# Recognition of a Bacillota phage protein by an antibody Fv

The surface this antibody covers combines acidic side chains, exposed backbone and aromatic rings, drawn from loops and from neighboring helices and strands. It belongs to a phage protein from Bacillota, of which the sequence shown may be one domain. All structures and binding effects described here come from computation, and none has been measured.

Target: MEVEKVLIIDELAQDFMHTPKVEQRGRDYILMFDFESESGSYEWTGITFKDVAKYRHTPDNMVNEDMLKAYNAVGIVKMSNWLKEESPIKNDKTYYNHYLIYFDGFGAYEFLGTNFIKGLNL

Starting design: VH: EVQLVESGGGLVQPGGSLRLSCAASGFTFNDYIMHWVRQAPGKGLEWVASININNGITSYADSVKGRFTISADTSKNTAYLQMNSLRAEDTAVYYCARFPRPGLGLDRKDYWGQGTLVTVSS VL: DIQMTQSPSSLSASVGDRVTITCRASQSVSKELAWYQQKPGKAPKLLIYSATKLQSGVPSRFSGSRSGTDFTLTISSLQPEDFATYYCQQSLLLIVTFGQGTKVEIK

Predicted structure:
């Protein structure tokens, strides 16, 4: 499985206190996580994945080596079998990506979506 | 009190094998990633191998792939480095280490063993 | 593969000098970079984690900074106990890379 890192998430190189949270908002999914700020207080941020066809979470004790390739990053899985099987838009594959992000200790979070936006987009 | 104690070093001929042990105490062994780092005489630090105790995933430096195997026995709180097909350039002090990592309220302090000397010589 | 290029390989300095050591990553990486000190015959000791954060019990004359792919360790006023070899370390979870080391010697 080939993974291209498309965004480095420096917040994940910091300490964090809580399990990441996933919340569906209409067609979008918000992946929320906390991190230790420069001041030492813990703050929340997130990534909104747009127009998500499918979401899955793999617990940390069930992950494989390939899932670790998106450590501290938003990754795109190249030649994704999952995206191919789901075929969310058969005539426009350039609209959907298989997004992968790995949280050390919490596992892998994956989304078949059209885009993502960093920050809490409530 | 966290302690890491290496053992199993010694003199071995080229092509030989040794198994190093790293006995760990003072922390929840299964929560951590264990590393082997070596230092040839008068040289810098070289990472050798890592194991995530929780999920069993391993990683190796290119210089040792196919020759060295990292493993762990959680019932004994011990990590191992099986070294096969040893070469003169494998001569070094071998440290086991626990590096700090973000998250889960885990201890951010580094811990190193005292080191065990491996000499590969005719 | 991330490679860490550490410079200089050695330097000579006097007590009281400001010392700067640089590590450059071969590509964009996270802040998960550490600085270690090693004295002869001893295991390394952590000084700085997450590029900028001072480890507990480390004197405040040590500081770390980042600009893009360049990471810097600074000793603001060198003390006799600071003559040692210094290593940067990039950690990518299970894959670890050390810089080549910088030996700081008395002038």
């Amino acid at each position: 499985m080939e993974v291209e890192k498309v965004l480095i998430i420096d917040e994940l190189a910091q300490d964090f206190m809580h399990t990441p949270k996933v919340e569906q908002r209409g067609r979008d999914y918000i992946l929320m996580f906390d991190f230790e700020s420069e001041s030492g207080s813990y703050e929340w941020t997130g990534i909104t994945f747009k127009d998500v066809a499918k979401y899955r979470h793999t617990p940390d004790n069930m992950v494989n080596e390939d899932m670790l390739k998106a450590y501290n990053a938003v990754g795109i899985v190249k030649m994704s079998n999952w995206l191919k099987e789901e075929s969310p838009i058969k005539n426009d594959k350039t609209y959907y990506n298989h997004y992968l992000i790995y949280f050390d200790g919490f596992g892998a979070y994956e989304f078949l979506g059209t885009n993502f936006i960093k920050g809490l987009n409530l | 009190e966290v302690q890491l104690v290496e053992s199993g070093g010694g003199l071995v001929q080229p092509g030989g094998s040794l198994r190093l042990s790293c006995a760990a105490s003072g922390f929840t062994f299964n929560d951590y990633i264990m590393h082997w780092v070596r230092q040839a005489p008068g040289k810098g630090l070289e990472w050798v191998a890592s194991i995530n105790i929780n999920n069993g995933i391993t990683s190796y430096a290119d210089s040792v792939k196919g020759r060295f195997t990292i493993s762990a026995d959680t019932s004994k709180n011990t990590a191992y480095l099986q070294m096969n097909s040893l070469r003169a350039e494998d001569t070094a002090v071998y440290y086991c280490a626990r590096f700090p990592r973000p998250g889960l309220g885990l201890d951010r302090k580094d811990y190193w063993g005292q080191g065990t000397l491996v000499t590969v010589s005719s | 593969d991330i490679q860490m290029t550490q410079s200089p390989s050695s330097l000579s300095a006097s007590v009281g000098d400001r010392v700067t050591i640089t590590c450059r990553a071969s590509q964009s990486v996270s802040k998960e970079l550490a600085w270690y000190q090693q004295k002869p015959g001893k295991a390394p000791k952590l000084l700085i984690y997450s590029a900028t954060k001072l480890q507990s019990g480390v004197p405040s004359r040590f500081s770390g900074s980042r600009s893009g792919t360049d990471f810097t360790l600074t000793i603001s006023s060198l003390q006799p106990e600071d003559f040692a070899t210094y290593y940067c370390q990039q950690s990518l979870l299970l894959i670890v890379t050390f810089g080549q080391g910088t030996k700081v010697e008395i002038k």

Antibody residues carry the prefix H: for the heavy chain or L: for the light chain, and are numbered sequentially along each chain. Target residues have no prefix.

At the start, CDR-H3 runs along the target from A13 to F16 and reaches D104 and F106. CDR-H2 covers the stretch from D60 to L68, while the light chain surrounds Y71 and forms salt bridges with E36 and E38. Each candidate is built on the running best and compared with it.

## 1. H:T58→W, H:R101→Y and H:G103→L

H:T58, in CDR-H2, only grazes E65. In CDR-H3, H:R101 forms a salt bridge with D104, and the backbone of H:G103 hydrogen-bonds to D15.

Together the changes are predicted to be very harmful, and the candidate has no reliable binding pose. Losing a positive charge beside an aspartate could contribute, as could crowding at the former glycine, but the effects cannot be separated. The starting design stays.

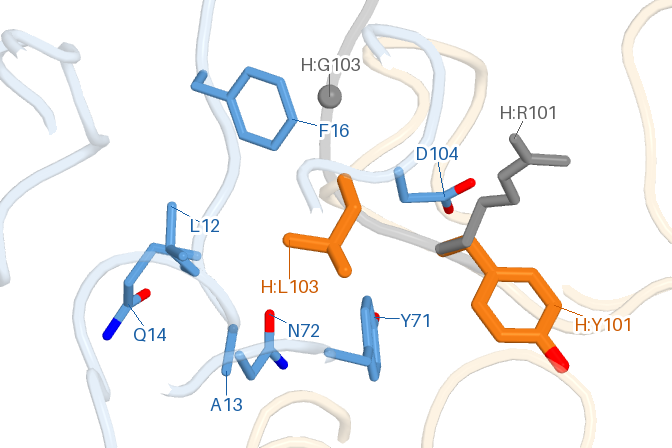
H:G103→L and H:R101→Y are laid onto the earlier pose near Q14, F16, Y71 and D104, with old side chains gray, new ones orange and target residues blue. Only one of the repeated predictions is pictured each time, with dashes for its possible hydrogen bonds; a bond that most other predictions lack is treated as absent in the text.

## 2. H:G103→E

Here the glycine that bonds to D15 is replaced on its own.

The predicted effect is severely harmful, again without a dependable pose, so the change is dropped. Glycine can approach closely and adopt backbone angles that other residues resist, and this site may need those properties. A carboxylate near D15 could add repulsion.

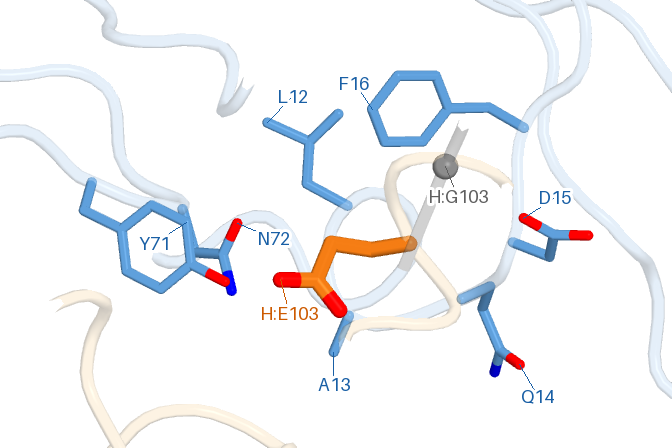
H:G103→E is laid onto the earlier pose beside Q14, D15 and F16.

## 3. H:N55→Y, L:S28→V and L:S30→L

H:N55, in CDR-H2, hydrogen-bonds to the backbone of D60 and rests against N61. In CDR-L1, L:S28 has no lasting contact and L:S30 brushes A13 and N72.

This combination is predicted to be strongly harmful and is set aside. The model cannot place the antibody with confidence. Larger, more hydrophobic side chains may suit these polar sites poorly, though no single change can be blamed.

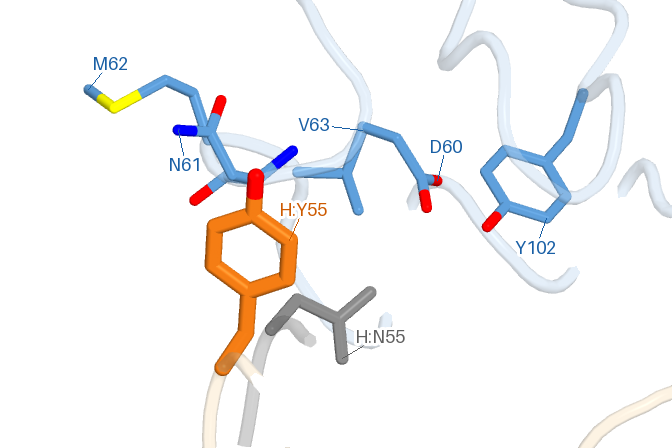
H:N55→Y is laid onto the earlier pose near D60, N61 and V63.

## 4. H:G105→L

This second CDR-H3 glycine makes only glancing contact with D15 and F16.

Leucine is predicted to be harmful, and the pose becomes uncertain. Such faint contacts do not explain the loss, but the loop may depend on glycine's flexibility or small size. The starting design remains the running best.

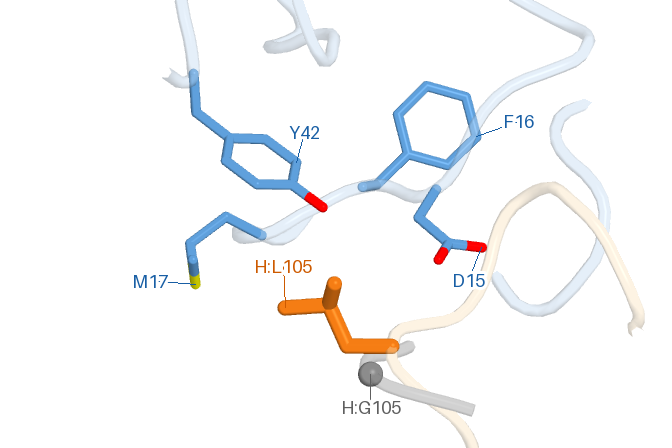
H:G105→L is shown with D15, F16, M17 and Y42.

## 5. L:L93→P

In CDR-L3, L:L93 lies against L68, Y71, Y102 and D104.

Proline is predicted to be helpful, and this candidate becomes the running best. The smaller side chain keeps only L68 and Y71. Elsewhere, L:S30 gains hydrogen bonds to D10 and N72, while L:K31 loses its salt bridge with E38. Proline restricts the backbone, so it may hold the loop in a shape that seats the light chain better.

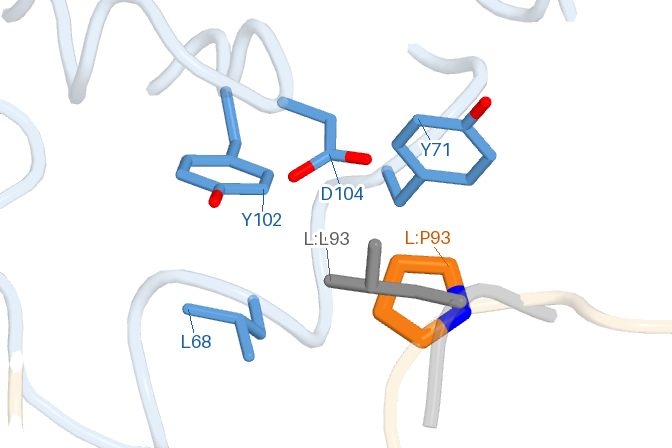
L:L93→P is shown with L68, Y71, Y102 and D104.

## 6. H:T58→A, H:R108→K and L:P93→L

H:T58 skims E65, H:R108 of CDR-H3 forms a salt bridge with D15, and L:P93 touches L68 and Y71.

The set is predicted to be harmful and is not kept. Alanine still skims E65, lysine preserves the salt bridge, and leucine again reaches Y102 and D104. However, L:S30 lets go of D10, and H:R101 loses a salt bridge with D60. Undoing the proline is a plausible cause given candidate 5, though the other changes may contribute.

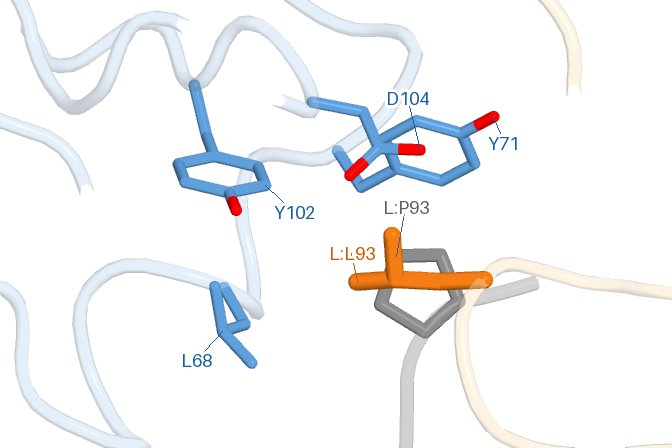
L:P93→L is shown beside L68, Y71, Y102 and D104.

## 7. L:S30→G

In the running best, L:S30 sits against D10 and hydrogen-bonds to both D10 and N72.

Removing its side chain is predicted to be harmful, so serine stays. Glycine has only fleeting contact with I8, D10 and N72. The hydroxyl probably matters because it links these polar groups while taking little room.

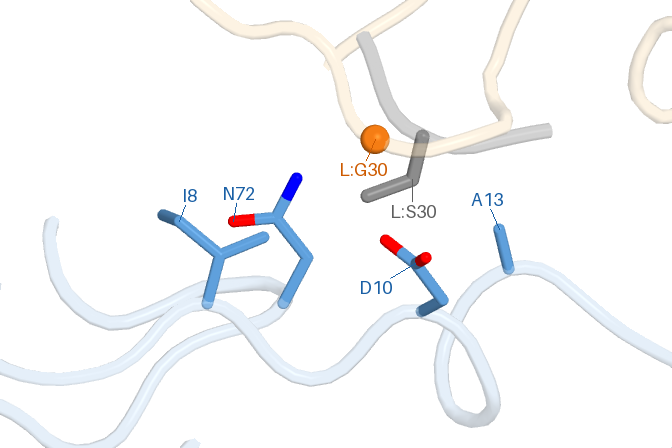
L:S30→G is shown with I8, D10, A13 and N72.

## 8. H:P102→K

H:P102, in CDR-H3, leans on Q14.

The switch to lysine is predicted to be helpful and enters the running best. The new side chain extends along Q14 and D15 and hydrogen-bonds to Y71 and the backbone of A13. L:K31 regains its salt bridge with E38, although H:R101 loses D60 and H:N54 loses N61. Lysine likely suits the site because it is long, flexible and tipped with a positive hydrogen-bond donor, which proline lacks.

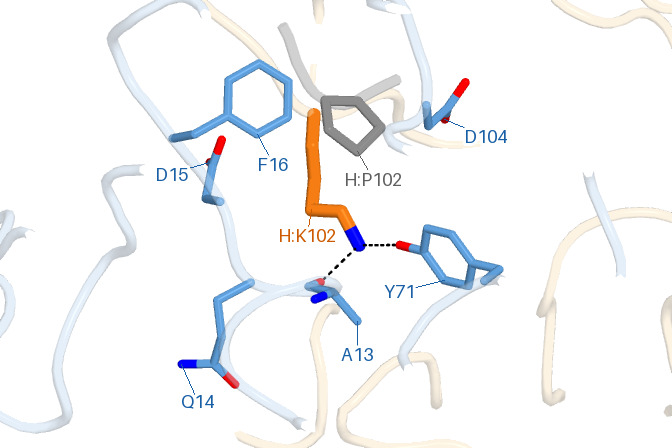
H:P102→K is shown with A13, Q14, D15 and Y71.

## 9. H:K102→P, H:G103→I and L:P93→G

H:K102 contacts A13, Q14, D15 and Y71, and the backbone of H:G103 bonds to D15. L:P93 rests on L68 and Y71.

These changes are predicted to be highly harmful, leaving no trustworthy pose, and are discarded. They remove both residues adopted so far and put a branched side chain at H:103. Any of the three could be responsible.

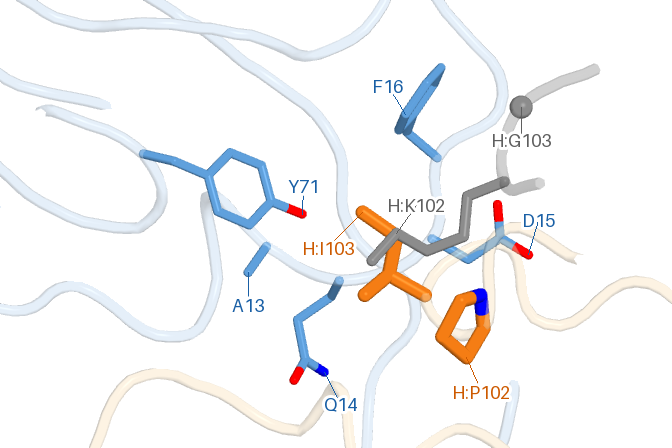
H:K102→P and H:G103→I are laid onto the earlier pose near A13, Q14, D15 and Y71.

## 10. L:E32→N

L:E32, in CDR-L1, lies against Y71 and hydrogen-bonds to it.

Asparagine is predicted to be harmful and is not retained. It bonds to N72 instead, while L:S30 loses its bond to N72 and its packing against D10, and L:S28 leaves I8. New contacts from H:R101 to D60 and from H:K102 to L12 and A13 do not compensate. The shorter side chain probably cannot hold Y71 and may displace its serine neighbor from N72.

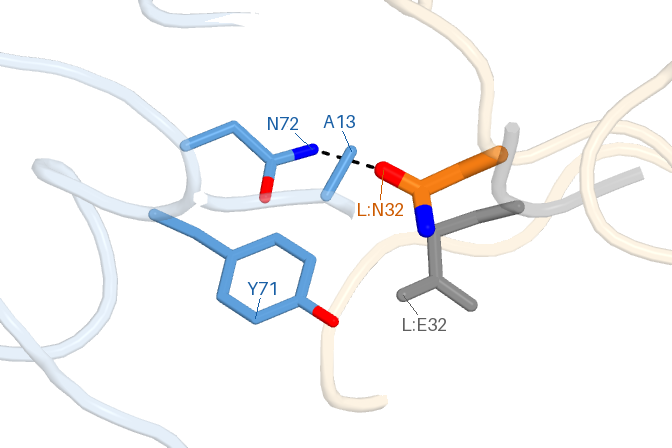
L:E32→N is shown with A13, Y71 and N72.

## 11. H:I57→H

H:I57, in CDR-H2, nestles among V63, N64, E65 and L68, where a loop meets a helix.

Histidine here is predicted to be very harmful, and isoleucine stays. The ring hydrogen-bonds to the backbone of V63 and touches V63 and N64, but gives up E65 and L68. L:L94 also loses E65, and L:E32 no longer lies against Y71. A flat, polar ring seems a poor substitute for a branched aliphatic group that fits against the helix.

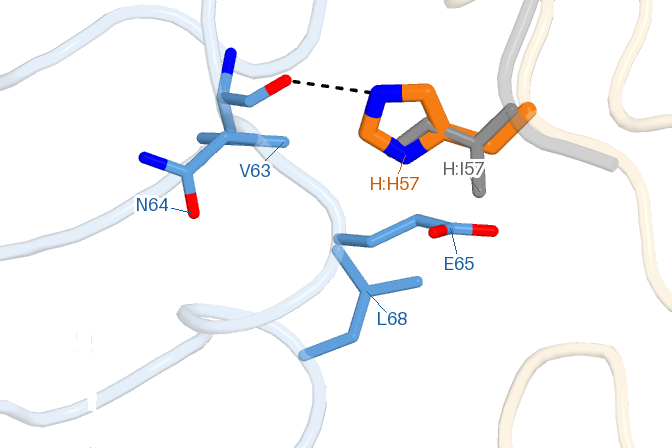
H:I57→H is shown among V63, N64, E65 and L68.

## 12. H:N55→T

H:N55 bonds to the backbone of D60 and touches N61.

Threonine is predicted to be harmless, with no clear gain, so the running best keeps asparagine. The new residue rests against D60 without the hydrogen bond. That bond therefore appears dispensable, at least when the replacement is small and polar.

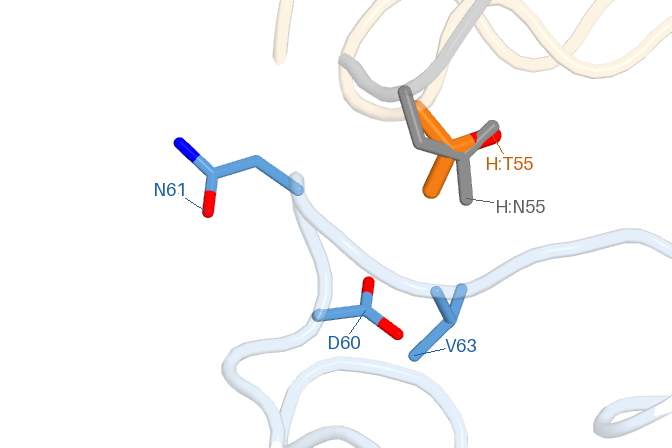
H:N55→T is shown near D60, N61 and V63.

## 13. H:I57→L, H:R108→K and L:L94→S

H:I57 contacts V63, N64, E65 and L68, and H:R108 pairs with D15. L:L94, in CDR-L3, covers E65 and L68.

The candidate's changes are predicted to be harmful, and none is carried forward. Lysine keeps the salt bridge, but leucine at H:57 misses E65 and serine only brushes L68. H:K102 trades its hydrogen bond to A13 for simple contact. Thinner packing around E65 and L68 is a likely cause, though the changes are not isolated.

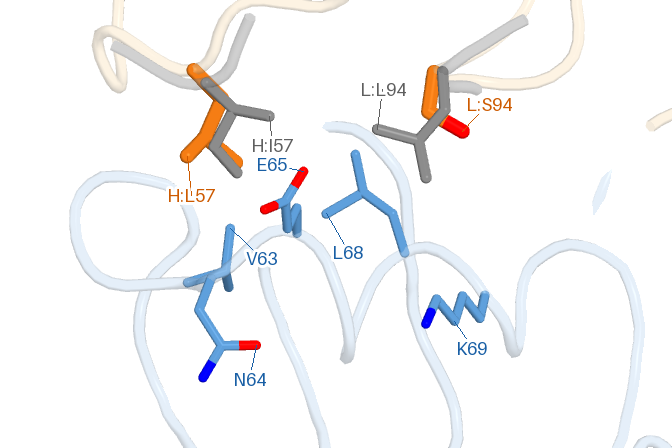
H:I57→L and L:L94→S are shown with V63, N64, E65 and L68.

## 14. L:L94→I

The leucine that covers E65 and L68 is now exchanged for its isomer.

Even this conservative change is predicted to be harmful, so leucine remains. Isoleucine keeps L68 but not E65. L:P93 also loses L68 and L:S28 loses I8, while L:L92 gains N72. Because isoleucine branches closer to the backbone, the result suggests that shape and reach matter beyond hydrophobicity.

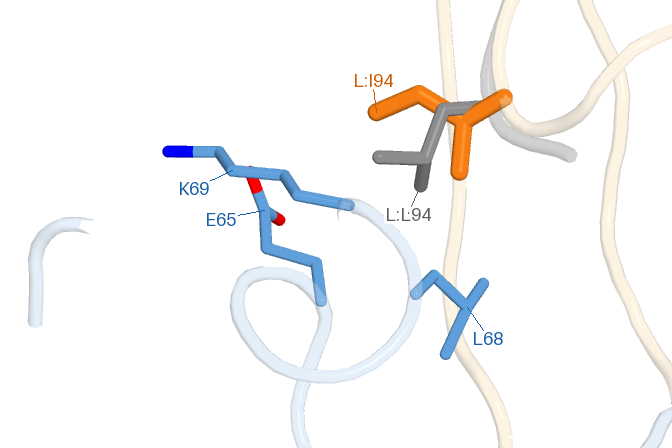
L:L94→I is shown with E65, L68 and K69.

## 15. H:G103→T

H:G103 still hydrogen-bonds to D15 through its backbone.

Threonine is predicted to be harmful and is not adopted. It touches F16 and D104 and bonds to the backbone of D104, but the bond to D15 disappears. H:K102 loses its bond to Y71 and L:S28 leaves I8, although H:N54 regains N61. Together with the other replacements at H:103, this suggests that a side chain disturbs the loop's close fit.

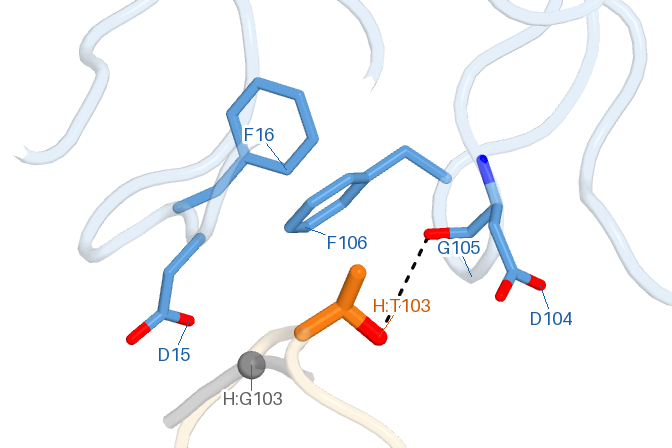
H:G103→T is shown with D15, F16 and D104.

## 16. H:N52→K, H:L104→P and L:L92→D

H:N52, in CDR-H2, has no persistent contact. In the running best, H:L104 of CDR-H3 only grazes F16 and M17, and L:L92 of CDR-L3 lies against Y71.

The combination is predicted to be helpful and becomes the running best. H:K52 forms salt bridges with D60 and D104 and a hydrogen bond to Y102. H:P104 fits against F16, M17, H18 and F106, and L:D92 pairs with K5. H:N54 gains D60 and N61, and H:N55 bonds to the backbone of V63. Meanwhile H:K102 loses its bond to A13, L:S30 its bond to D10, and L:S28 its contact with I8. Complementary charges and closer packing probably outweigh these losses, but no change can be credited alone.

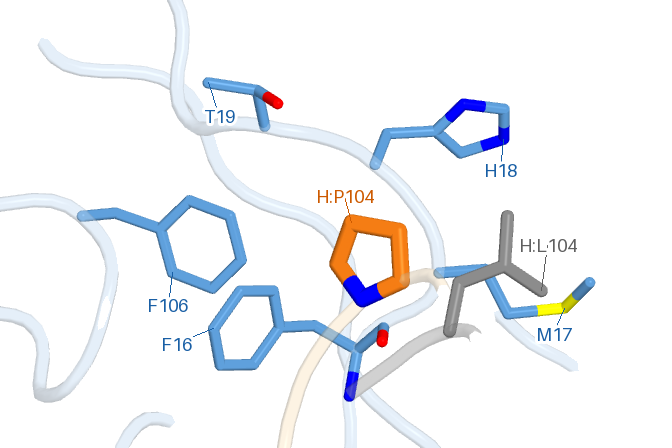
H:L104→P is shown with F16, M17, H18 and F106.

## The resulting design

Candidate 16 is the best overall. It carries H:N52→K, H:P102→K, H:L104→P, L:L92→D and L:L93→P, and is predicted to bind far better than the starting design, with a confidently modelled interface.

Final design: VH: EVQLVESGGGLVQPGGSLRLSCAASGFTFNDYIMHWVRQAPGKGLEWVASIKINNGITSYADSVKGRFTISADTSKNTAYLQMNSLRAEDTAVYYCARFPRKGPGLDRKDYWGQGTLVTVSS VL: DIQMTQSPSSLSASVGDRVTITCRASQSVSKELAWYQQKPGKAPKLLIYSATKLQSGVPSRFSGSRSGTDFTLTISSLQPEDFATYYCQQSDPLIVTFGQGTKVEIK

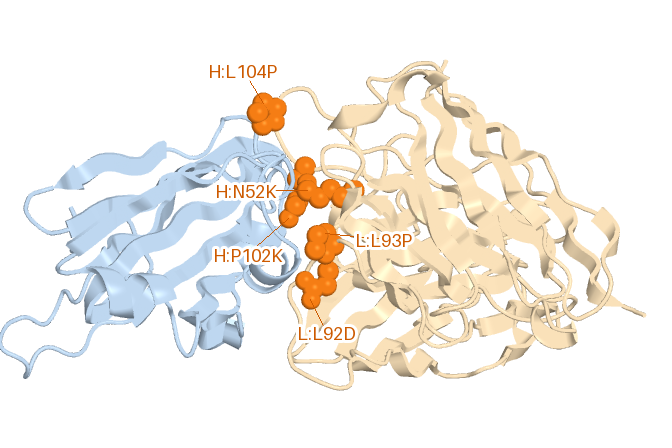
The whole complex is shown with the target pale blue, the binder pale orange and the side chains that differ from the start as orange spheres.

## What this target wants from a binder

The predictions favor a CDR-H3 that lies close along the Q14 to H18 loop, with glycine at H:103 and H:105 and a long, positive donor at H:102 reaching toward Y71. Around L68 they favor specific aliphatic shapes: isoleucine at H:57, leucine at L:94 and proline at L:93. Beside Y71 and N72, the preferred partners are glutamate at L:32 and a small hydroxyl at L:30.

The modelled interface also matches the target's charges. H:K52 and H:R101 meet D104, H:K52 also meets D60, and H:R108 meets D15. L:K31 pairs with E38, the framework residue L:R66 with D10, and L:D92 with K5. Support for H:K52 and L:D92, and for H:P104 against F16 and F106, comes only from their joint introduction.

H:55 is predicted to tolerate another small polar residue. The predictions argue against adding side chains at the two CDR-H3 glycines, shortening the CDR-L1 residues that hold Y71 and N72, and trading the fitted packing at E65 and L68 for a polar ring or a differently branched side chain.